Designing a nanobody against mosquito odorant-binding protein 7

The target was odorant-binding protein 7 of mosquitoes (Culicidae). Its site comprised the N-terminal residues, K41 to D43, the stretch from R56 to V65, and the C-terminal end. All structures and binding effects described here were computed, and none was measured.

Target sequence: MLHEICIAESGASEELLRTCLGGTVPEDPASKCYIHCLFDKIDVVDEETGRILLDRLLYIIPDDVKQAVDHLTRECSHIVTPDKCETAYETVKCYFNAHDEVIKFCHLLVME

Starting nanobody: EVQLVESGGGLVQAGGSLRLSCVASGITYGSFVMAWYRQPPGNERDWVATILDRYTSYADSVKGRFTVSRDNAKNTLYLQMNSLEPEDTATYYCWDHKSDIWGQGTLVTVSS

Backbone model:
């Protein structure tokens, strides 16, 4: 449901979103707002700044994932831009650069 | 106001099964992150399982025996518990990430 809701809200193309399986974060405006929508619906967006704070999930995830989430938060939670969709996009780009398991984020994006 | 009501607890013999339900009311927009916790007698509350949209994760102690699921049309979160062991004896709570609201709990007692 989250995928379908955020497609409807953003107007993103499923085909463009799937390019992330090849290691590329889609950069069209609708894809950026799709990414923001995903983070917003799981309540990791700071409403004042637009920052993505993955560490809000730490206590409800398995211990073997906690170190990765903590690392990504330390590396990438500083990112802020004037536009919430751009902030989400830049943060995911940071995640792709910071961690070898980038494919896990792409699966959230495309729900495949 | 958000309310969570757990049900389905009871007394069951080891090796048995129970299905817990958590009915959410007062949520006007879908909750995408929910979890089950449990508090064994005289102990701290422990994380059991999380559902994030369609993705599920489990504590090591319950993997392969417990399954979390949800019916968004009924605003209901489920925990199917199979192959129950006496150490599964606890009060089980559901929790909604967005509202940070807990249910009052449902007691599960597993006899040997």
């Amino acid at each position: 449901m989250l995928h379908e809701i955020c497609i409807a809200e953003s107007g993103a193309s499923e085909e463009l979103l799937r390019t992330c399986l090849g290691g590329t974060v889609p950069e069209d405006p609708a894809s950026k707002c799709y990414i923001h929508c995903l983070f917003d619906k799981i309540d990791v967006v700071d409403e004042e700044t637009g920052r993505i704070l993955l560490d809000r999930l730490l206590y409800i995830i398995p211990d073997d994932v906690k170190q990765a989430v903590d690392h990504l938060t330390r590396e990438c939670s500083h990112i802020v831009t004037p536009d919430k969709c751009e902030t989400a996009y830049e943060t995911v780009k940071c995640y792709f650069n910071a961690h070898d398991e980038v494919i896990k984020f792409c699966h959230l994006l495309v729900m495949e | 106001e958000v309310q969570l009501v757990e049900s389905g607890g009871g007394l069951v013999q080891a090796g048995g099964s129970l299905r817990l339900s958590c009915v959410a009311s007062g949520i006007t927009y879908g909750s995408f992150v929910m979890a089950w916790y449990r508090q064994p007698p005289g102990n701290e509350r422990d994380w059991v399982a999380t559902i994030l949209d369609r993705y599920t994760s489990y504590a090591d102690s319950v993997k392969g025996r417990f399954t979390v699921s949800r019916d968004n049309a009924k605003n209901t979160l489920y925990l199917q518990m199979n192959s129950l062991e006496p150490e599964d004896t606890a009060t089980y709570y559901c929790w909604d990430h967005k509202s940070d609201i807990w249910g009052q709990g449902t007691l599960v007692t597993v006899s040997s």

Both chains are numbered sequentially, without an antibody numbering scheme. Each step mutated the incumbent, the best nanobody so far, and was compared with it.

The first step was S57F, at a CDR2 serine that lay against target P62. The result was a large predicted gain, and the variant became the incumbent. F57 kept that contact, probably covering the proline ring with more nonpolar surface, although binder Y37 and W95 lost contact with target Y59.

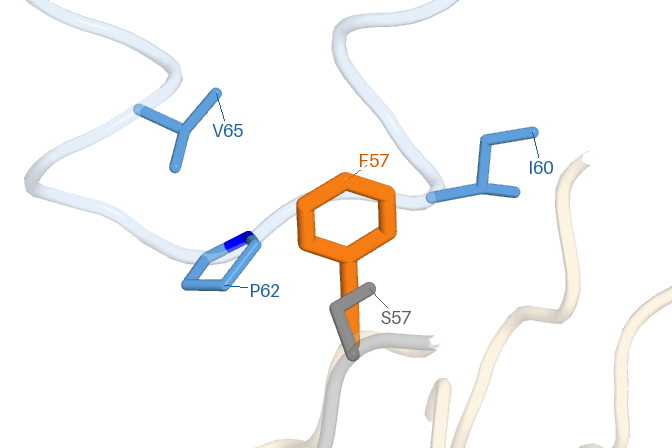
S57F near target I60, P62 and V65, with the old side chain gray, the new one orange and target residues blue. Here and below, any dashes link polar atoms that lie close in one sampled model; the text follows the consensus of the predictions, so the two can differ.

Step 2 combined F32Y+F57V+K98D. In CDR1, F32 touched target M1, L2, I5 and K41; F57 met target P62, and K98 of CDR3 met target D43. Predicted binding was greatly reduced. No reliable pose emerged, though an aspartate beside target D43 could plausibly have been repelled.

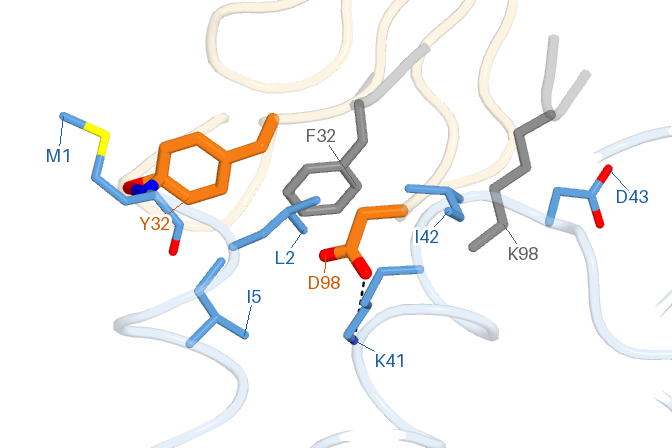
F32Y and K98D with target M1, L2, I5, K41 and D43.

Step 3, H97F, replaced a CDR3 histidine that only grazed target I42, D43, R56, L57 and I60. It came out behind in the prediction. F97 reached target V44, R56, Y59 and I60, but the pose shifted and framework residues Y37 and W47 left target I60, perhaps outweighing the new contacts.

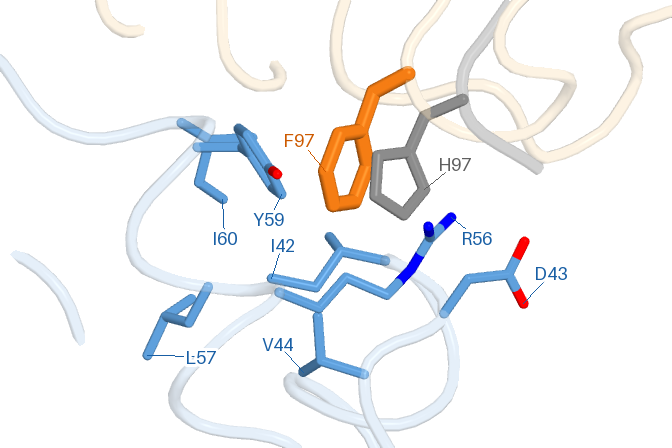
H97F among target V44, R56, Y59 and I60.

In step 4, T50D+Y55V+F57W altered CDR2. T50 hydrogen-bonded to the target's I60 backbone, Y55 rested on target L108 and M111, and F57 on target P62. The combination was predicted to be strongly deleterious. Without a dependable pose, no single mutation could be blamed.

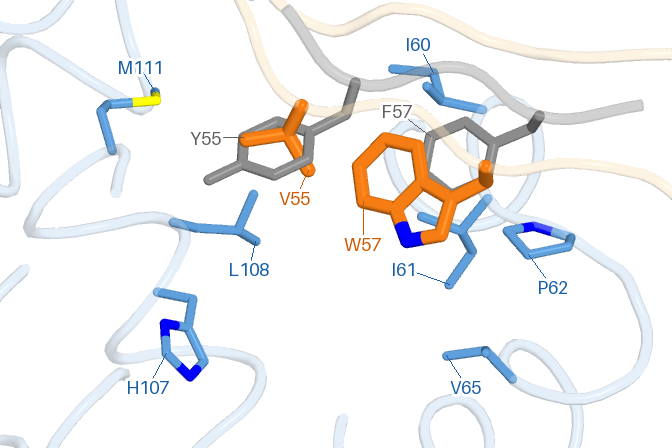
F57W and Y55V beside target P62, L108 and M111.

Step 5 introduced F32W+L52I, where F32 lay on target M1, L2, I5 and K41, and L52 on target I42. Predicted affinity increased, and both mutations were carried forward. W32 kept the same partners, while I52 only brushed target I42 and L57. The larger indole may have covered its patch better, but the two effects were not separated.

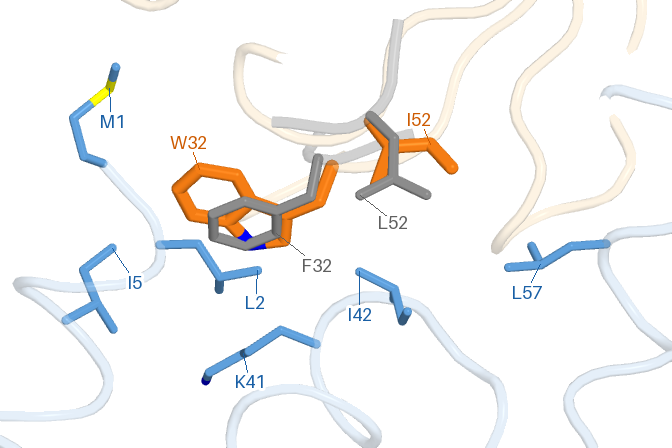
F32W and L52I with target M1, L2, I5, K41, I42 and L57.

Step 6 was I52L+F57Y, changing the light contact with target I42 and L57 and the ring on target P62. A large predicted loss followed. L52 met target I42 and Y57 still met P62, so the contacts offered no explanation. Since leucine had served earlier, the added hydroxyl was a suspect, though an unproven one.

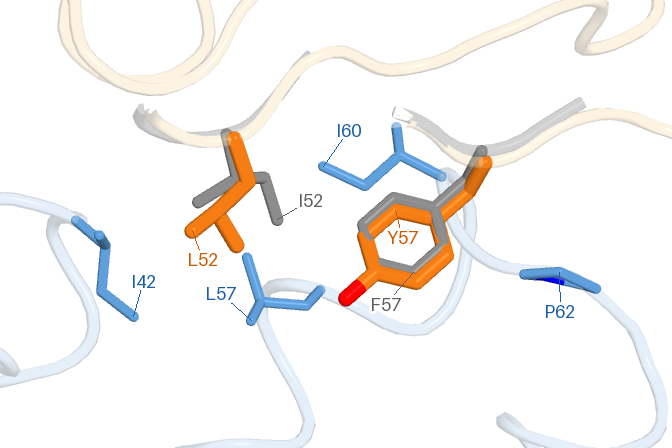
F57Y and I52L near target I42, L57, I60 and P62.

Step 7, V33D+T50K, replaced the valine against target I42 and the threonine bonded to target I60. Predicted affinity decreased sharply. No pose could be assigned with confidence; burying charges against these isoleucines was probably costly.

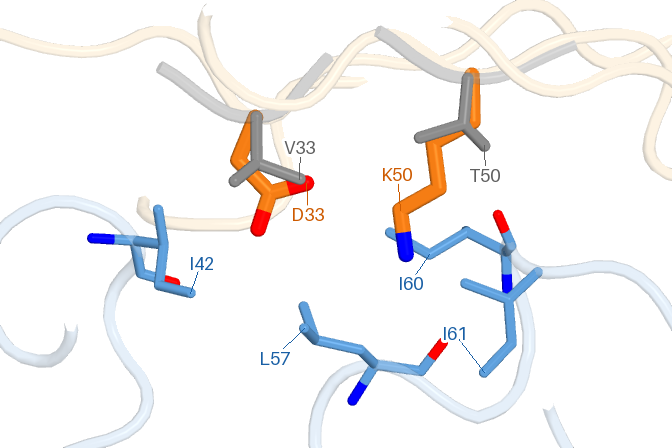
V33D and T50K, laid onto the earlier design's pose, with target I42 and I60.

Step 8 joined Y29H+Y58V+H97F. Y29 had no consistent target contact, Y58 skimmed target P62, and H97 now lay against target D43. This variant came out ahead in the prediction and became the incumbent. H29 and V58 remained peripheral, whereas F97 contacted target D43, R56 and L57, and I52 settled onto target L57. H97F had lost on its own in step 3, so its value apparently depended on the surrounding mutations.

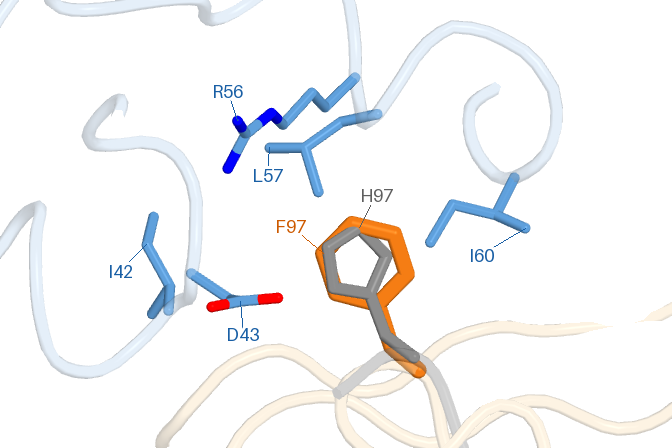
H97F with target D43, R56 and L57.

Step 9 tested T50I alone, at the threonine that touched target I60 and bonded to its backbone. Predicted binding was much reduced. I50 kept the contact but could not form the hydrogen bond, and the pose shifted, drawing binder Y37 and W47 off target I60. The hydroxyl probably helped to seat the framework.

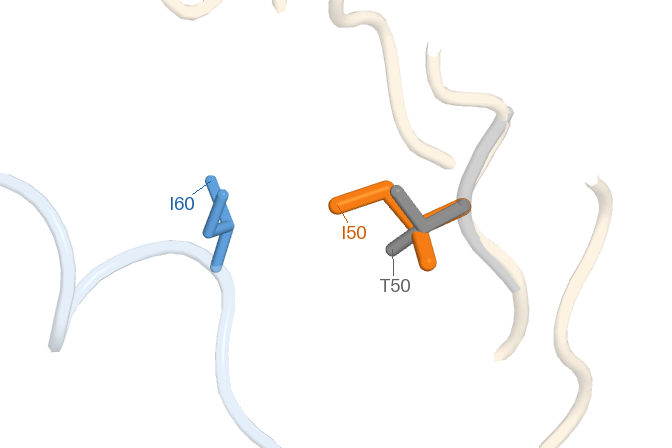
T50I at target I60, with the old binder laid onto the new pose.

Step 10 made V33M+F97L, where V33 met target I42 and F97 met target D43, R56 and L57. It fell far behind in the prediction. M33 contacted target I60 instead of I42, L97 only grazed I42, and binder I52 lost target L57, suggesting that hydrophobicity could not substitute for shape.

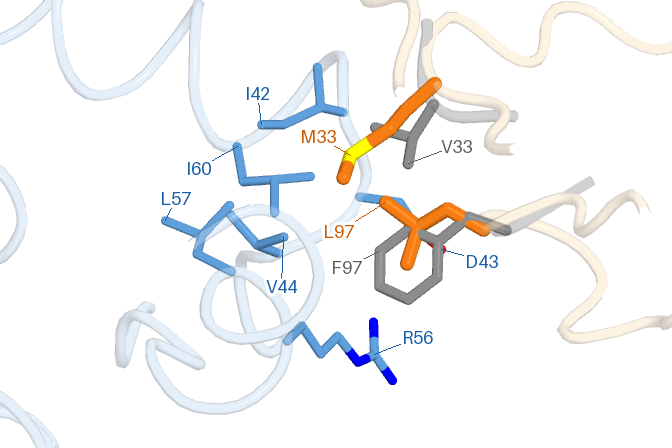
F97L and V33M among target I42, D43, R56, L57 and I60.

Step 11, W32F+F57S, restored the starting residues facing the target's N-terminal patch and P62. The predicted loss was large. F32 kept the same partners, but S57 scarcely reached target P62, consistent with the value of a ring there in step 1.

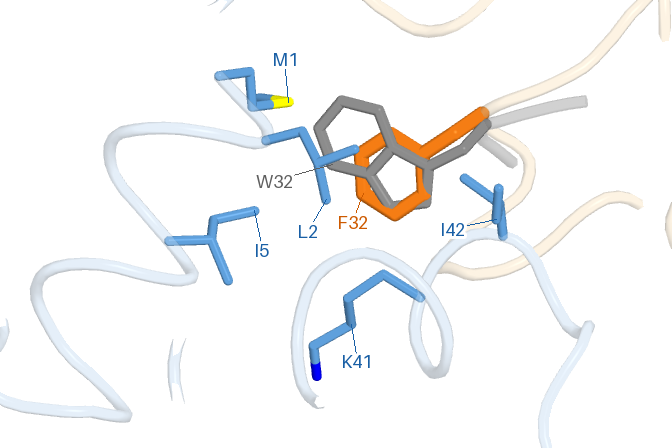
W32F against target M1, L2, I5 and K41.

In step 12, V33Y+I52Y changed two residues touching target I42, with I52 also touching target L57. The pair was predicted to be highly deleterious. No credible pose was found, possibly because two tyrosines overfilled the space.

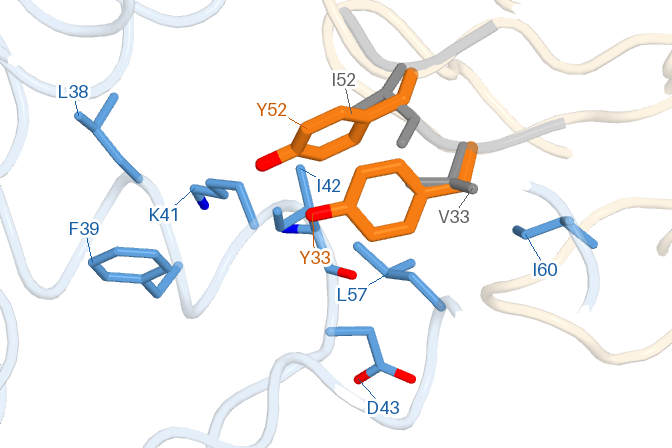
I52Y and V33Y, laid onto the earlier design's pose, around target I42 and L57.

Step 13, F97T, replaced the ring lying on target D43, R56 and L57. Predicted affinity decreased. T97 made only a glancing contact with D43, implying that in this background the ring's reach was useful.

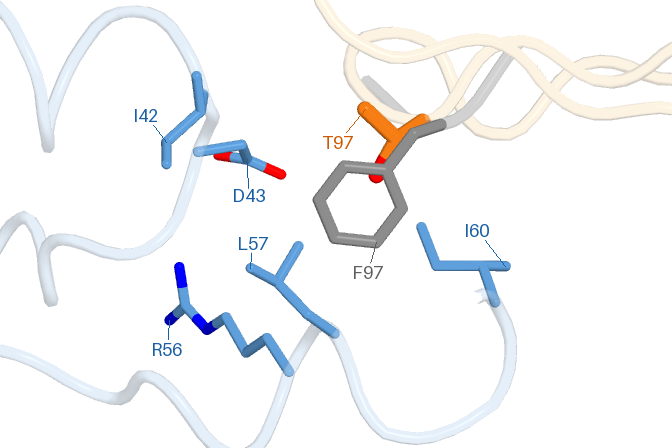
F97T beside target D43, R56 and L57.

Step 14 returned to the threonine bonded to target I60, with T50L. The prediction showed a large loss. As with isoleucine, the hydrogen bond vanished and binder Y37 and W47 left target I60, again pointing to a need for a small hydroxyl-bearing residue. Binder D60 also came near the like charge of target D64.

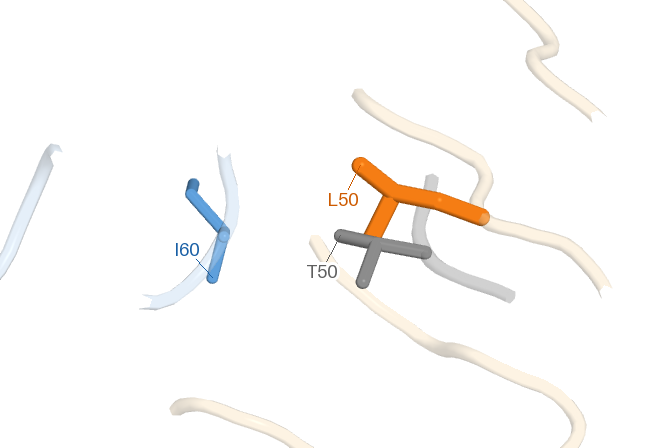
T50L next to target I60.

Step 15 combined V33I+Y55S+V58F. V33 touched target I42, Y55 lay on target L108 and bonded to its backbone, and V58 skimmed target P62. Predicted binding was greatly reduced. I33 and F58 resembled their predecessors in contacts, but S55 lost the bond and nearly all the packing, making it a plausible cause. Binder Y37 and I52 also lost contacts.

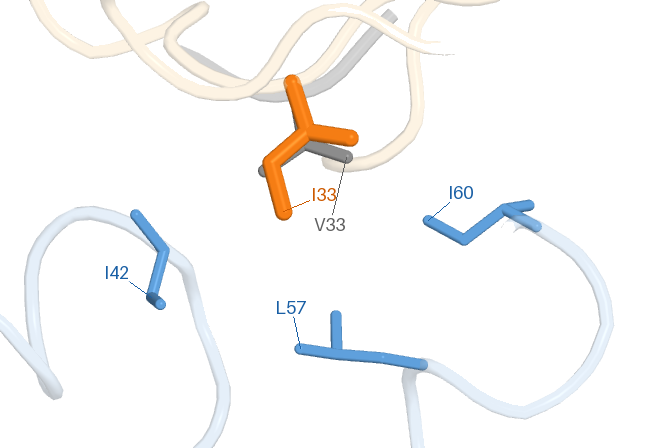
V33I with target I42, L57 and I60.

Step 16 was I52F, at the residue bridging target I42 and L57. It came out far behind in the prediction. F52 kept I42 but exchanged L57 for target L108 and M111, while binder V33 left target I42 and binder Y37 and W47 left target I60. The ring was probably too bulky to preserve the neighboring fit.

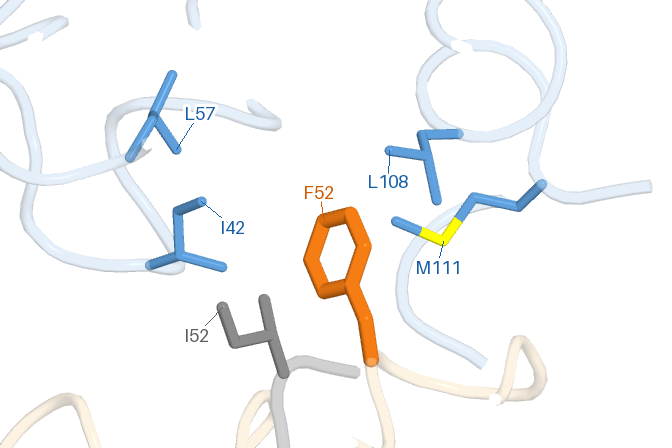
I52F among target I42, L57, L108 and M111.

Step 17, Y55D, changed the tyrosine packed and hydrogen-bonded at target L108. Predicted affinity decreased steeply. D55 only brushed target H107, L108 and E112, the pose shifted, and binder Y37 and W47 lost target I60. A short acid presumably could not cover the leucine and may have been repelled by E112.

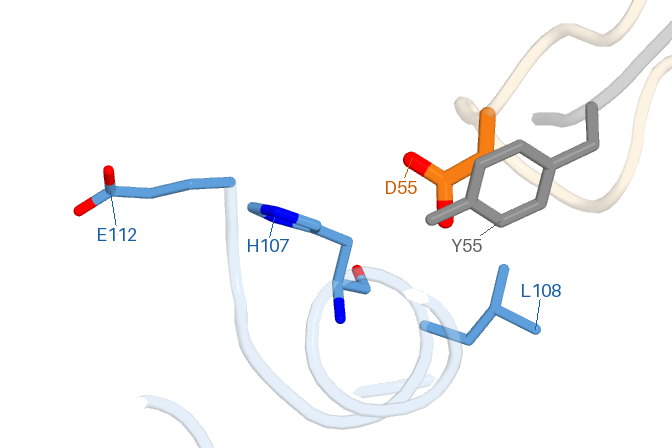
Y55D near target H107, L108 and E112.

The best design was therefore that of step 8, carrying Y29H+F32W+L52I+S57F+Y58V+H97F. It was far ahead of the start in the prediction, with a confidently modelled interface.

Final nanobody: EVQLVESGGGLVQAGGSLRLSCVASGITHGSWVMAWYRQPPGNERDWVATIIDRYTFVADSVKGRFTVSRDNAKNTLYLQMNSLEPEDTATYYCWDFKSDIWGQGTLVTVSS

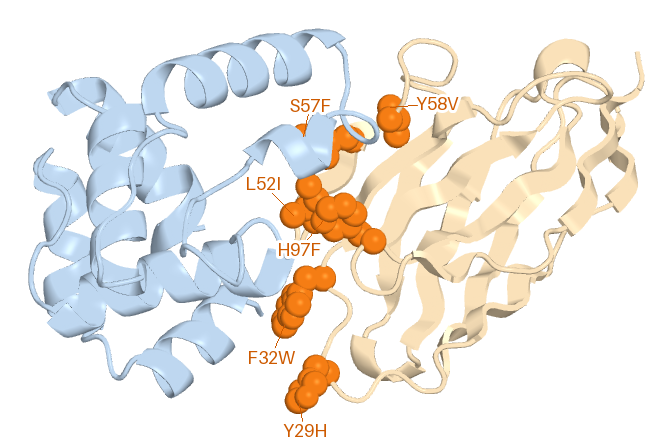
The final complex, with the target pale blue, the binder pale orange and side chains differing from the start as orange spheres.

The predictions favored a largely nonpolar interface held in register by hydrogen bonds to the target's backbone. At target I60 they favored binder T50 with its hydroxyl, flanked by Y37, W47 and W95. Target P62 suited phenylalanine at binder position 57, and target L108 suited tyrosine at 55. Around target I42, compact branched residues at binder 33 and 52 fared best. Tryptophan at binder 32 covered the N-terminal patch, although its benefit was never isolated, and phenylalanine at 97 suited target D43, R56 and L57 in the later background. The changes to avoid, by these predictions, were loss of the T50 hydrogen bond, bulk or charge beside target I42, smaller replacements for the aromatic residues, and new contacts gained by pulling the framework off target I60.